# Editing a minibinder against a Dietzia HNH motif protein

The target is an HNH endonuclease signature motif containing protein from Dietzia, possibly just one domain of it. The binder has 65 residues.

Target sequence: ARPGRPGAPGAGVALRPKVTVIATGNTARDAGGARVEFTRTGQAALQALLDMLATSDGATFEPIDPRIGAADDARPALKYRPGAQLARRIRLRDGTCRHPGCAIPAEACDLDHVVPFDHADPQRGGHTIEGNLAAMCRRHHRFKTFSDWIYDLQPDGTLLVRTPDGSTMLTRPSGPLAEYRREQAHAET

Starting design: MRRRDRRRARRDILALYREARRNPRARYFGRLRIRFDGGYPVYFDLVFTRDNIRVYDVDGRRWLR

A model of the two together, with the target as the first chain:
């Protein structure tokens, strides 16, 4: 499957749930989606969600452990391709391509090993784990591979980028998983 | 088959709702994939807290598969 604009006219009923939704904060996010909240108590929000399910043709729900590294596994970490759960987490964390200034949605991106994977000896290279994967669109993935720019992914998902002329840039992940993690960090005492 | 998937989705959502109400500091996160009228699937990210379910519309450019 490839990204396109399946939400364009003719793509079906992409935004027709039967619930009332209120966007919160500055949420006009074309690439990352808008935040919307139900205006009612938790029971009313639950009922609206269940009504939406009942009117659907089908639905699946997949719980996600939001902890950093929760989908990492020592054995798959030595395989080049991330498993589906890990891949989804990276896209949910990153929201868009992680190259500075890029807005390509993470669903349309490659999952780049920031420290390169070593096919001859995976143990010695960058591992296939959340701490070493970043969403990069095809163009910027190639750019990273062939340029002298240096990319350093921090444990919290911050990406530090240094250009050959010594300039440094920093991007933070913009996806809903990263947002949740920042909210959780503020609530911690 | 689709009915079975919806039933499981409903059950899991109810379970997370109940668990979140029991633990005021916990947050539960999940992704709902849902279809209407034979169209492309739509994705929502759900965050369960004690007092609410936040529903985020994930970019509609997503496609099936």
């Amino acid at each position: 499957a490839r990204p396109g604009r399946p939400g364009a006219p003719g793509a079906g009923v992409a935004l027709r749930p039967k619930v009332t939704v209120i966007a919160t904060g500055n949420t006009a996010r074309d690439a990352g989606g808008a935040r919307v909240e139900f205006t009612r108590t938790g029971q009313a929000a639950l009922q609206a969600l269940l009504d939406m399910l009942a009117t659907s043709d089908g639905a699946t729900f997949e719980p996600i452990d939001p902890r950093i590294g929760a989908a990492d596994d020592a054995r798959p970490a030595l395989k080049y391709r991330p498993g589906a759960q890990l891949a989804r987490r990276i896209r949910l964390r990153d929201g868009t391509c992680r190259h500075p200034g890029c807005a390509i949605p993470a669903e349309a991106c490659d999952l780049d090993h920031v420290v390169p994977f070593d096919h001859a000896d995976p143990q010695r290279g960058g591992h296939t784990i959340e701490g070493n994967l970043a969403a990069m669109c095809r163009r910027h993935h190639r750019f990273k591979t062939f340029s002298d720019w240096i990319y350093d992914l921090q444990p919290d998902g911050t990406l530090l980028v240094r250009t050959p002329d010594g300039s440094t840039m920093l991007t933070r992940p913009s996806g809903p998983l990263a947002e949740y993690r920042r909210e959780q960090a503020h609530a911690e005492t | 088959m689709r009915r079975r998937d919806r039933r499981r989705a409903r059950r899991d959502i109810l379970a997370l709702y109940r668990e979140a109400r029991r633990n005021p500091r916990a947050r539960y996160f999940g992704r709902l994939r849902i279809r209407f009228d034979g169209g492309y699937p739509v994705y929502f990210d759900l965050v369960f807290t004690r007092d609410n379910i936040r529903v985020y519309d994930v970019d509609g450019r997503r496609w099936l598969r």

Every structure and outcome here is a model's prediction, presumably reasonable but not measured.

The binder's first strand pairs, backbone to backbone, with the target strand running from Asp57 to Pro63. Binder Asp12, Ile13, Leu16, Leu32, Leu46 and Phe48 gather around target Phe61. Binder Tyr17, Ile34, Phe36 and Ile53 lie along the target helix spanning Thr41 to Thr55, while binder Arg27 and Phe29 reach another helix at Pro176 to Tyr180. This design is the first baseline, the running best against which each edit is compared.

## Trial 1: D57N

D57N is predicted to be neutral. Binder Asp57, in the third strand, only grazes target Ala34 and Val36, and Asn does much the same while also brushing Arg35. The pose shifts, but the charge seems to matter little at so loose a contact. The baseline stays.

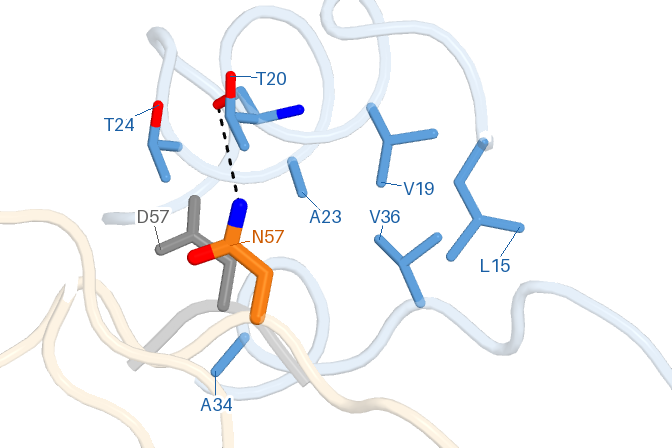
D57N near target Ala34 and Val36, with the old side chain gray, the new one orange and target residues blue. The close-ups each come from a single predicted structure, whose polar contacts are dashed; the text goes by what most predictions agree on, which may be fewer bonds.

## Trial 2: R33K

R33K scores level with the baseline and is not kept. Binder residue 33, in the first strand, hydrogen bonds to target Thr60 backbone to backbone. Lys preserves that pairing despite a shift in pose and, like Arg, is long and positively charged.

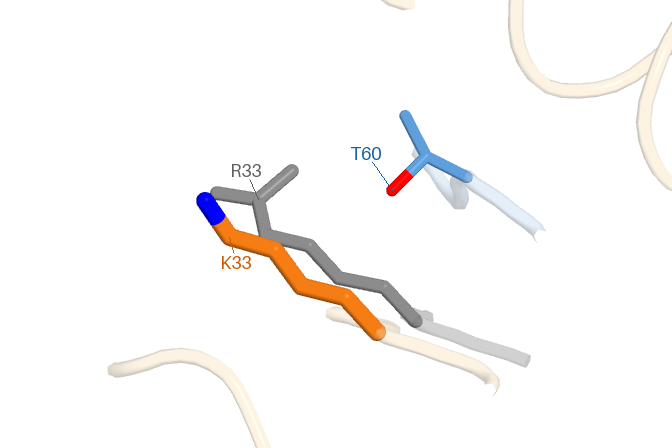
R33K beside target Thr60.

## Trial 3: L46K

L46K brings a large predicted loss and is discarded. Binder Leu46, in the second strand, rests against target Leu49 and Phe61. With Lys, the model cannot place the binder reliably, so the new contacts are unknown. The likely cause is the cost of burying a charge in a hydrophobic cluster.

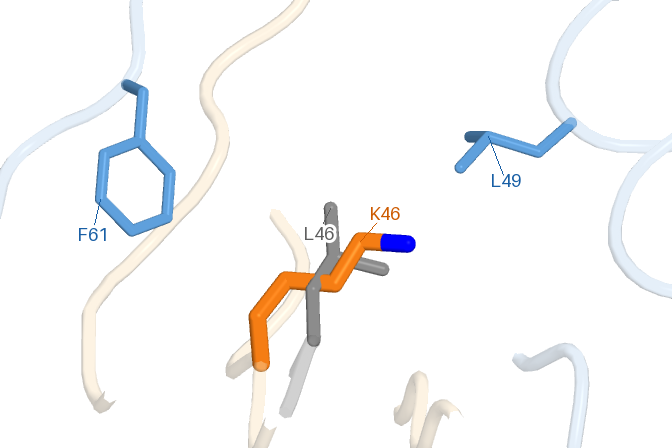
L46K with target Leu49 and Phe61.

## Trial 4: R61Q

With R61Q, computed binding is essentially unchanged. Binder Arg61, in the second helix, lies against target Arg5, putting like charges together. Gln has no lasting contact with the target. Removing a possible repulsion also removes the packing, and the two may cancel. Arg61 remains.

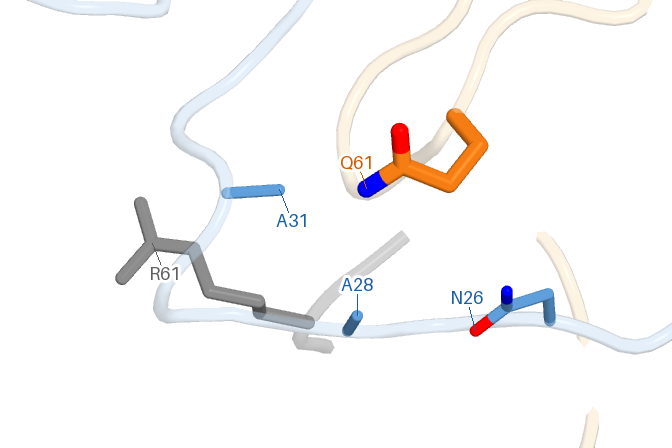
R61Q near target Asn26, Ala28 and Ala31, with the old binder laid onto the new pose.

## Trial 5: I34L

I34L comes out even in the prediction. Binder Ile34, in the first strand, touches target Met52, Leu53, Ser56 and Ala59. Leu keeps all but Ser56 in a shifted pose, suggesting that this hydrophobic patch accepts either branching pattern. The baseline keeps Ile.

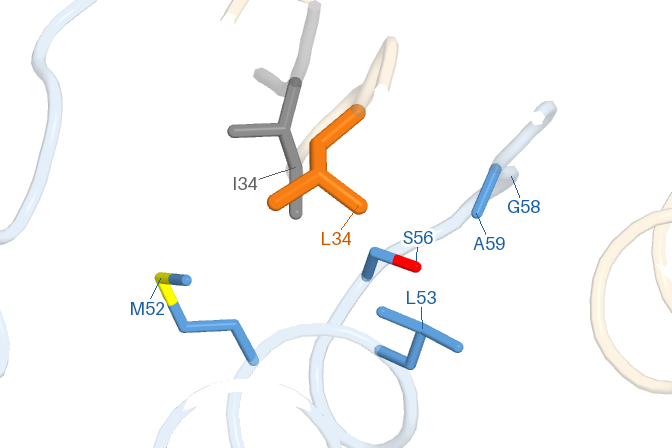
I34L among target Met52, Leu53, Ser56 and Ala59.

## Trial 6: L14V

The prediction for L14V is about the same as for the baseline. Binder Leu14, in the first helix, meets target Leu46, whereas the shorter Val meets target Leu50, a helical turn further along. One hydrophobic contact apparently substitutes for the other, and the edit is not carried forward.

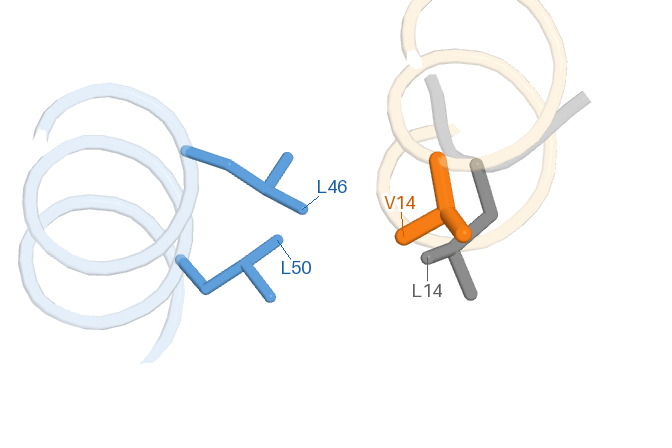
L14V beside target Leu46 and Leu50.

## Trial 7: G30Y

G30Y comes out ahead in the prediction and becomes the baseline. Binder Gly30, in the first strand, has no side chain and only skims target Phe61 through Ile64. Tyr settles against Phe61, Glu62 and Pro63. Aromatic rings pack well with proline and other aromatics, so covering this surface plausibly explains the gain. Glycine is also a poor strand former, and Tyr may steady the pairing.

The pose shifts too. Binder Arg6 picks up target Leu53 and binder Tyr56 picks up Glu107, while binder Arg27 lets go of target Tyr180.

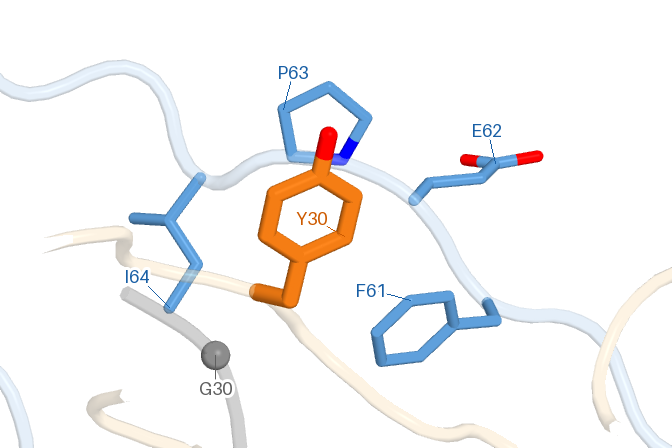
G30Y along target Phe61, Glu62, Pro63 and Ile64.

## Trial 8: D5S

D5S is predicted to be deleterious, so Asp5 stays. In the binder's first helix, Asp5 lies against target Thr60, while Ser hydrogen bonds to the backbone of Ala59. The pose moves, and binder Met1 loses its hold on target Gly58, Ala59 and Thr60. That lost packing may outweigh both the new hydrogen bond and a new salt bridge from binder Arg31 to target Glu107.

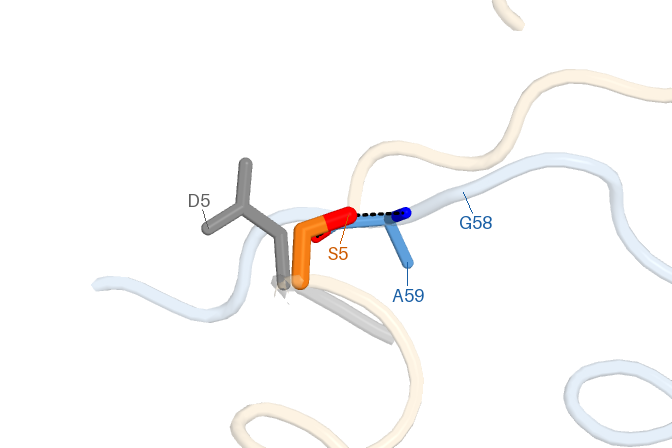
D5S near target Gly58 and Ala59, with the old binder laid onto the new pose.

## Trial 9: G60Y

Computed binding goes up with G60Y, which joins Tyr30 in the baseline. Binder Gly60, in the second helix, just brushes target Glu107, and Tyr makes no consistent target contact, so its own contacts do not explain the gain. Elsewhere, binder Arg27 regains target Tyr180 and binder Trp63 reaches target Lys18. The effect may be indirect, through the way the binder's second helix sits.

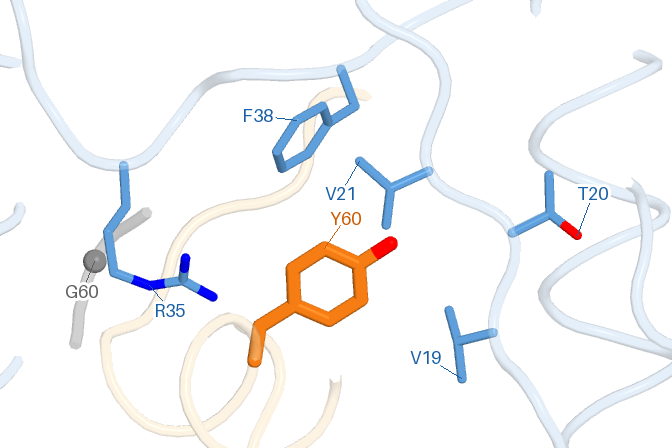
G60Y near target Val19, Val21, Arg35 and Phe38, with the old binder laid onto the new pose.

## Trial 10: R33F

R33F scores below the baseline and is dropped. Phe keeps the backbone pairing of binder Arg33 with target Thr60 and adds packing against Glu62, in a shifted pose. Since Lys was tolerated here, a positive charge may suit the neighbourhood of acidic Glu62 better than a ring does, although Arg33 shows no salt bridge.

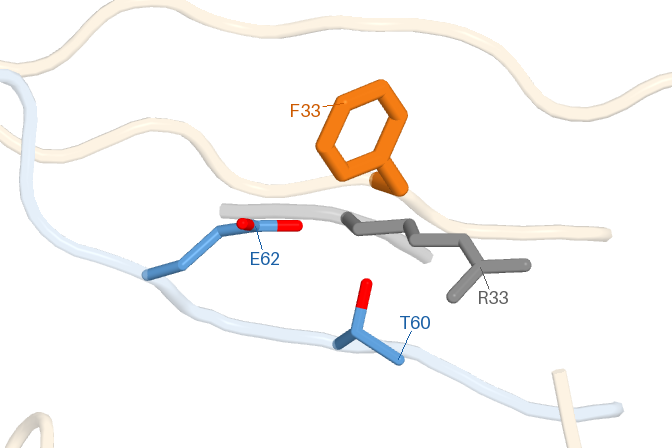
R33F beside target Thr60 and Glu62.

## Trial 11: Y60R

Y60R falls behind in the prediction, and Tyr60 is retained. Arg touches target Ala8, where binder Tyr60 had no stable partner, but the pose shifts and binder Phe36 and Trp63 lose target Pro17 and Lys18, respectively. Tyr now outscores both Gly and Arg, so simply replacing glycine may not be enough. The contacts leave the reason unclear.

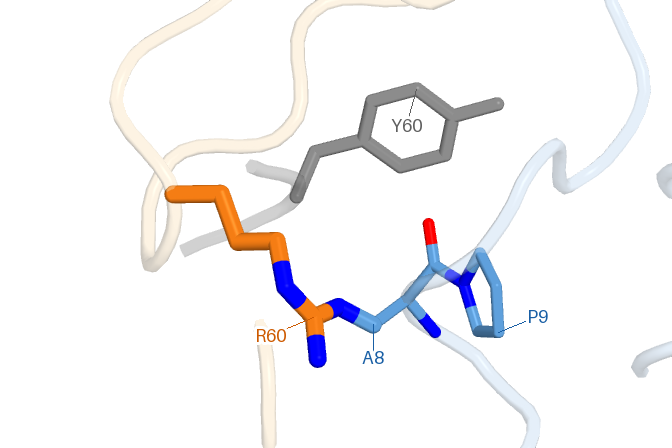
Y60R near target Ala8 and Pro9, with the old binder laid onto the new pose.

## Trial 12: R33L

R33L gives a predicted loss and is set aside. The backbone pairing between binder residue 33 and target Thr60 survives again, so it cannot explain the result. With Lys neutral and both Phe and Leu unfavorable, the position appears to prefer a long, positively charged side chain to a hydrophobic one.

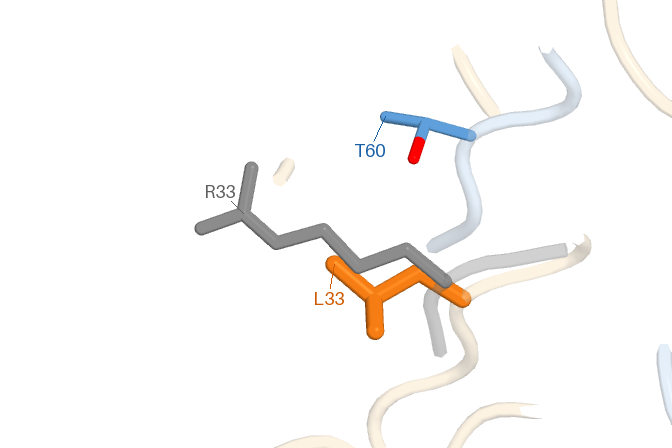
R33L next to target Thr60.

## Trial 13: L16A

L16A makes no appreciable difference to computed binding. Binder Leu16, in the first helix, touches target Phe61, and Ala still reaches it. With other binder residues surrounding that ring, the extra bulk seems dispensable. Binder Trp63 loses target Lys18 here too, which argues against blaming that contact for the preceding losses. The baseline is unchanged.

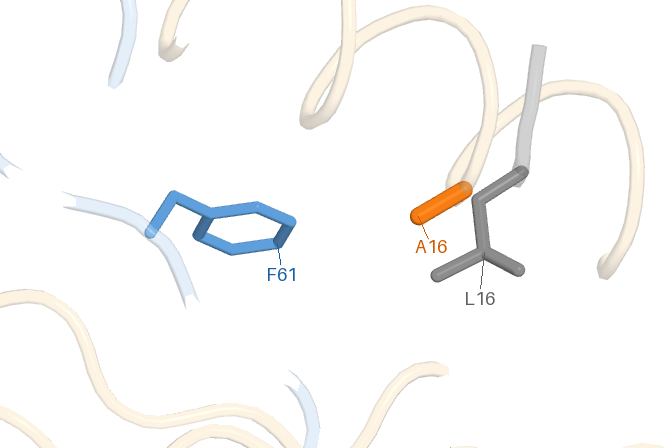
L16A against target Phe61.

## Trial 14: L32A

Computed binding goes down with L32A, so Leu32 stays. This first-strand binder residue contacts target Phe61 as either Leu or Ala. However, the pose shifts, and binder Met1 comes away from target Gly58, Ala59 and Thr60. Unlike Leu16, Leu32 sits on the paired strand itself, where its bulk probably fills space that Ala leaves empty.

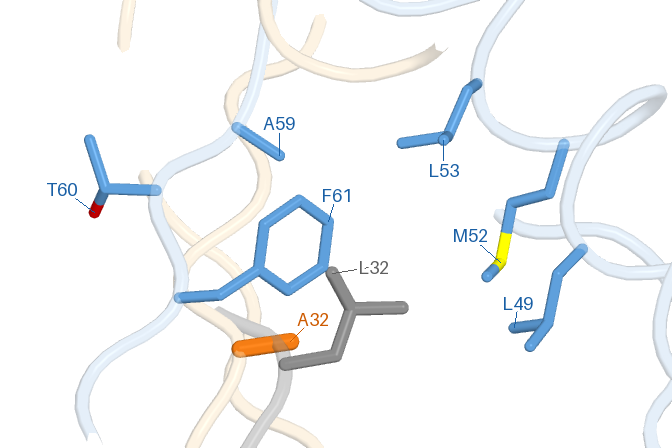
L32A among target Leu49, Met52, Leu53 and Phe61.

## Trial 15: F36Y

F36Y ties with the baseline in the prediction and is not adopted. Binder Phe36, in a loop, lies against target Pro17, Met52, Thr55 and Ser56. In a shifted pose, Tyr keeps Thr55 and Ser56 but exchanges the remaining packing for a hydrogen bond to the Met52 backbone. The trade appears to be even.

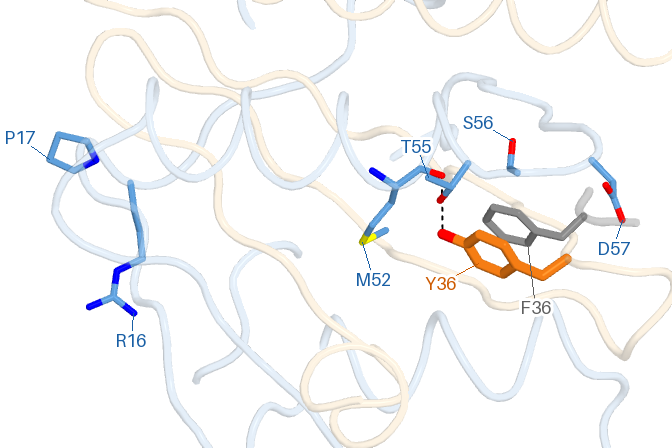
F36Y among target Pro17, Met52, Thr55 and Ser56.

## Trial 16: R27W

R27W yields a predicted gain and enters the baseline alongside Tyr30 and Tyr60. Binder Arg27, in the loop before the first strand, touches target Tyr180 and forms a salt bridge with Glu183. Trp spreads across Glu179, Tyr180 and Glu183, and hydrogen bonds to Glu183. Its indole offers both a broad face and an NH donor, which seem to more than repay the lost charge pair. Binder Val47 also comes into contact with target Pro176.

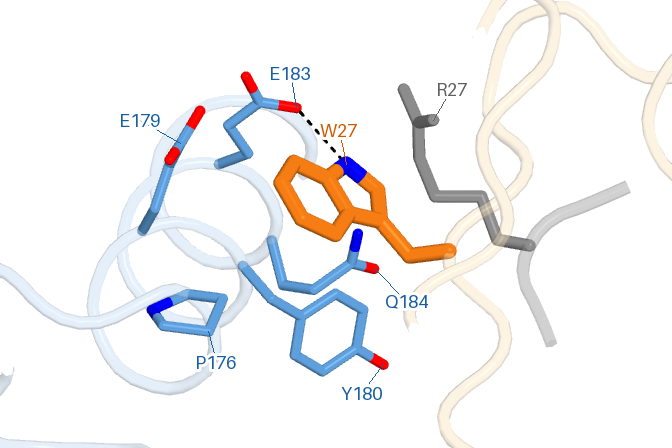
R27W against target Glu179, Tyr180 and Glu183.

## Trial 17: V47L

V47L comes out behind in the prediction, leaving Val47 in place. Binder Val47, in the second strand, sits against target Pro176, but Leu holds no dependable contact. The pose shifts, binder Trp27 loses its hydrogen bond to target Glu183, and binder Phe29 and Tyr56 lose target Pro66 and Leu92, respectively. The longer side chain may fit poorly and unsettle its neighbours.

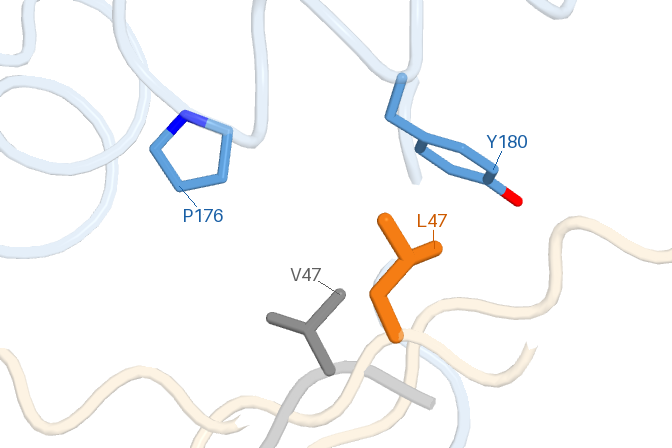
V47L near target Pro176 and Tyr180.

## Trial 18: W27I

W27I scores far below the baseline and is not kept. Where binder Trp27 covers target Glu179, Tyr180 and Glu183, Ile touches only Tyr180 and cannot hydrogen bond through its side chain. Hydrophobicity alone seems insufficient, as both Arg and Trp can reach Glu183 and offer it a polar partner.

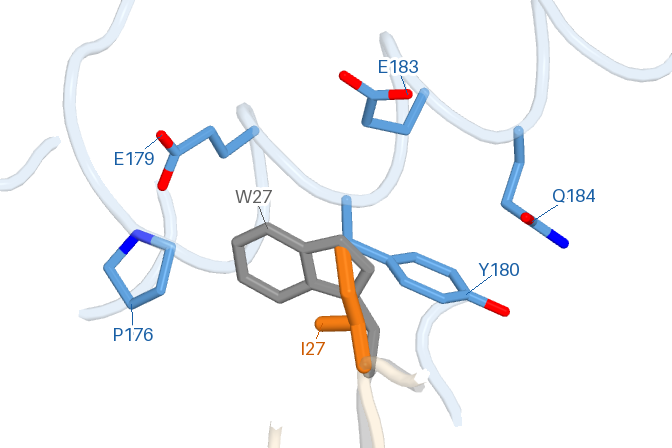
W27I beside target Glu179, Tyr180 and Glu183.

## The final design

The best design carries G30Y, G60Y and R27W. It scores far above the start in the prediction, and the model is confident of its interface.

Final sequence: MRRRDRRRARRDILALYREARRNPRAWYFYRLRIRFDGGYPVYFDLVFTRDNIRVYDVDYRRWLR

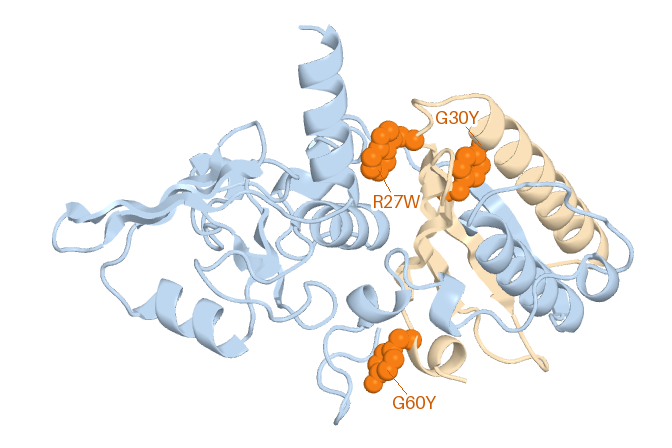
The final complex, with the target pale blue, the binder pale orange and the side chains that differ from the start as orange spheres.

## What this target wants from a binder

The predictions favor a binder strand paired with the target backbone from Asp57 to Ile64, backed by hydrophobic packing around target Phe61, Leu49, Met52 and Leu53. Binder Leu32 and Leu46 appear central to that packing, and Tyr30 extends it over target Pro63. Binder position 33 does best with Arg or Lys.

At the target helix bearing Pro176 to Glu183, the predictions favor Trp at binder position 27, combining broad packing with a hydrogen bond, and compact Val at 47. They also prefer Asp to Ser at binder position 5, and Tyr at 60, though no direct contact explains the latter. Binder positions 14, 16, 34, 36, 57 and 61 each tolerate the one substitution tried.

The changes to avoid, as modelled, are above all Lys at binder position 46 and Ile at 27, followed by Ala at 32, Phe or Leu at 33, Leu at 47, Ser at 5 and Arg at 60.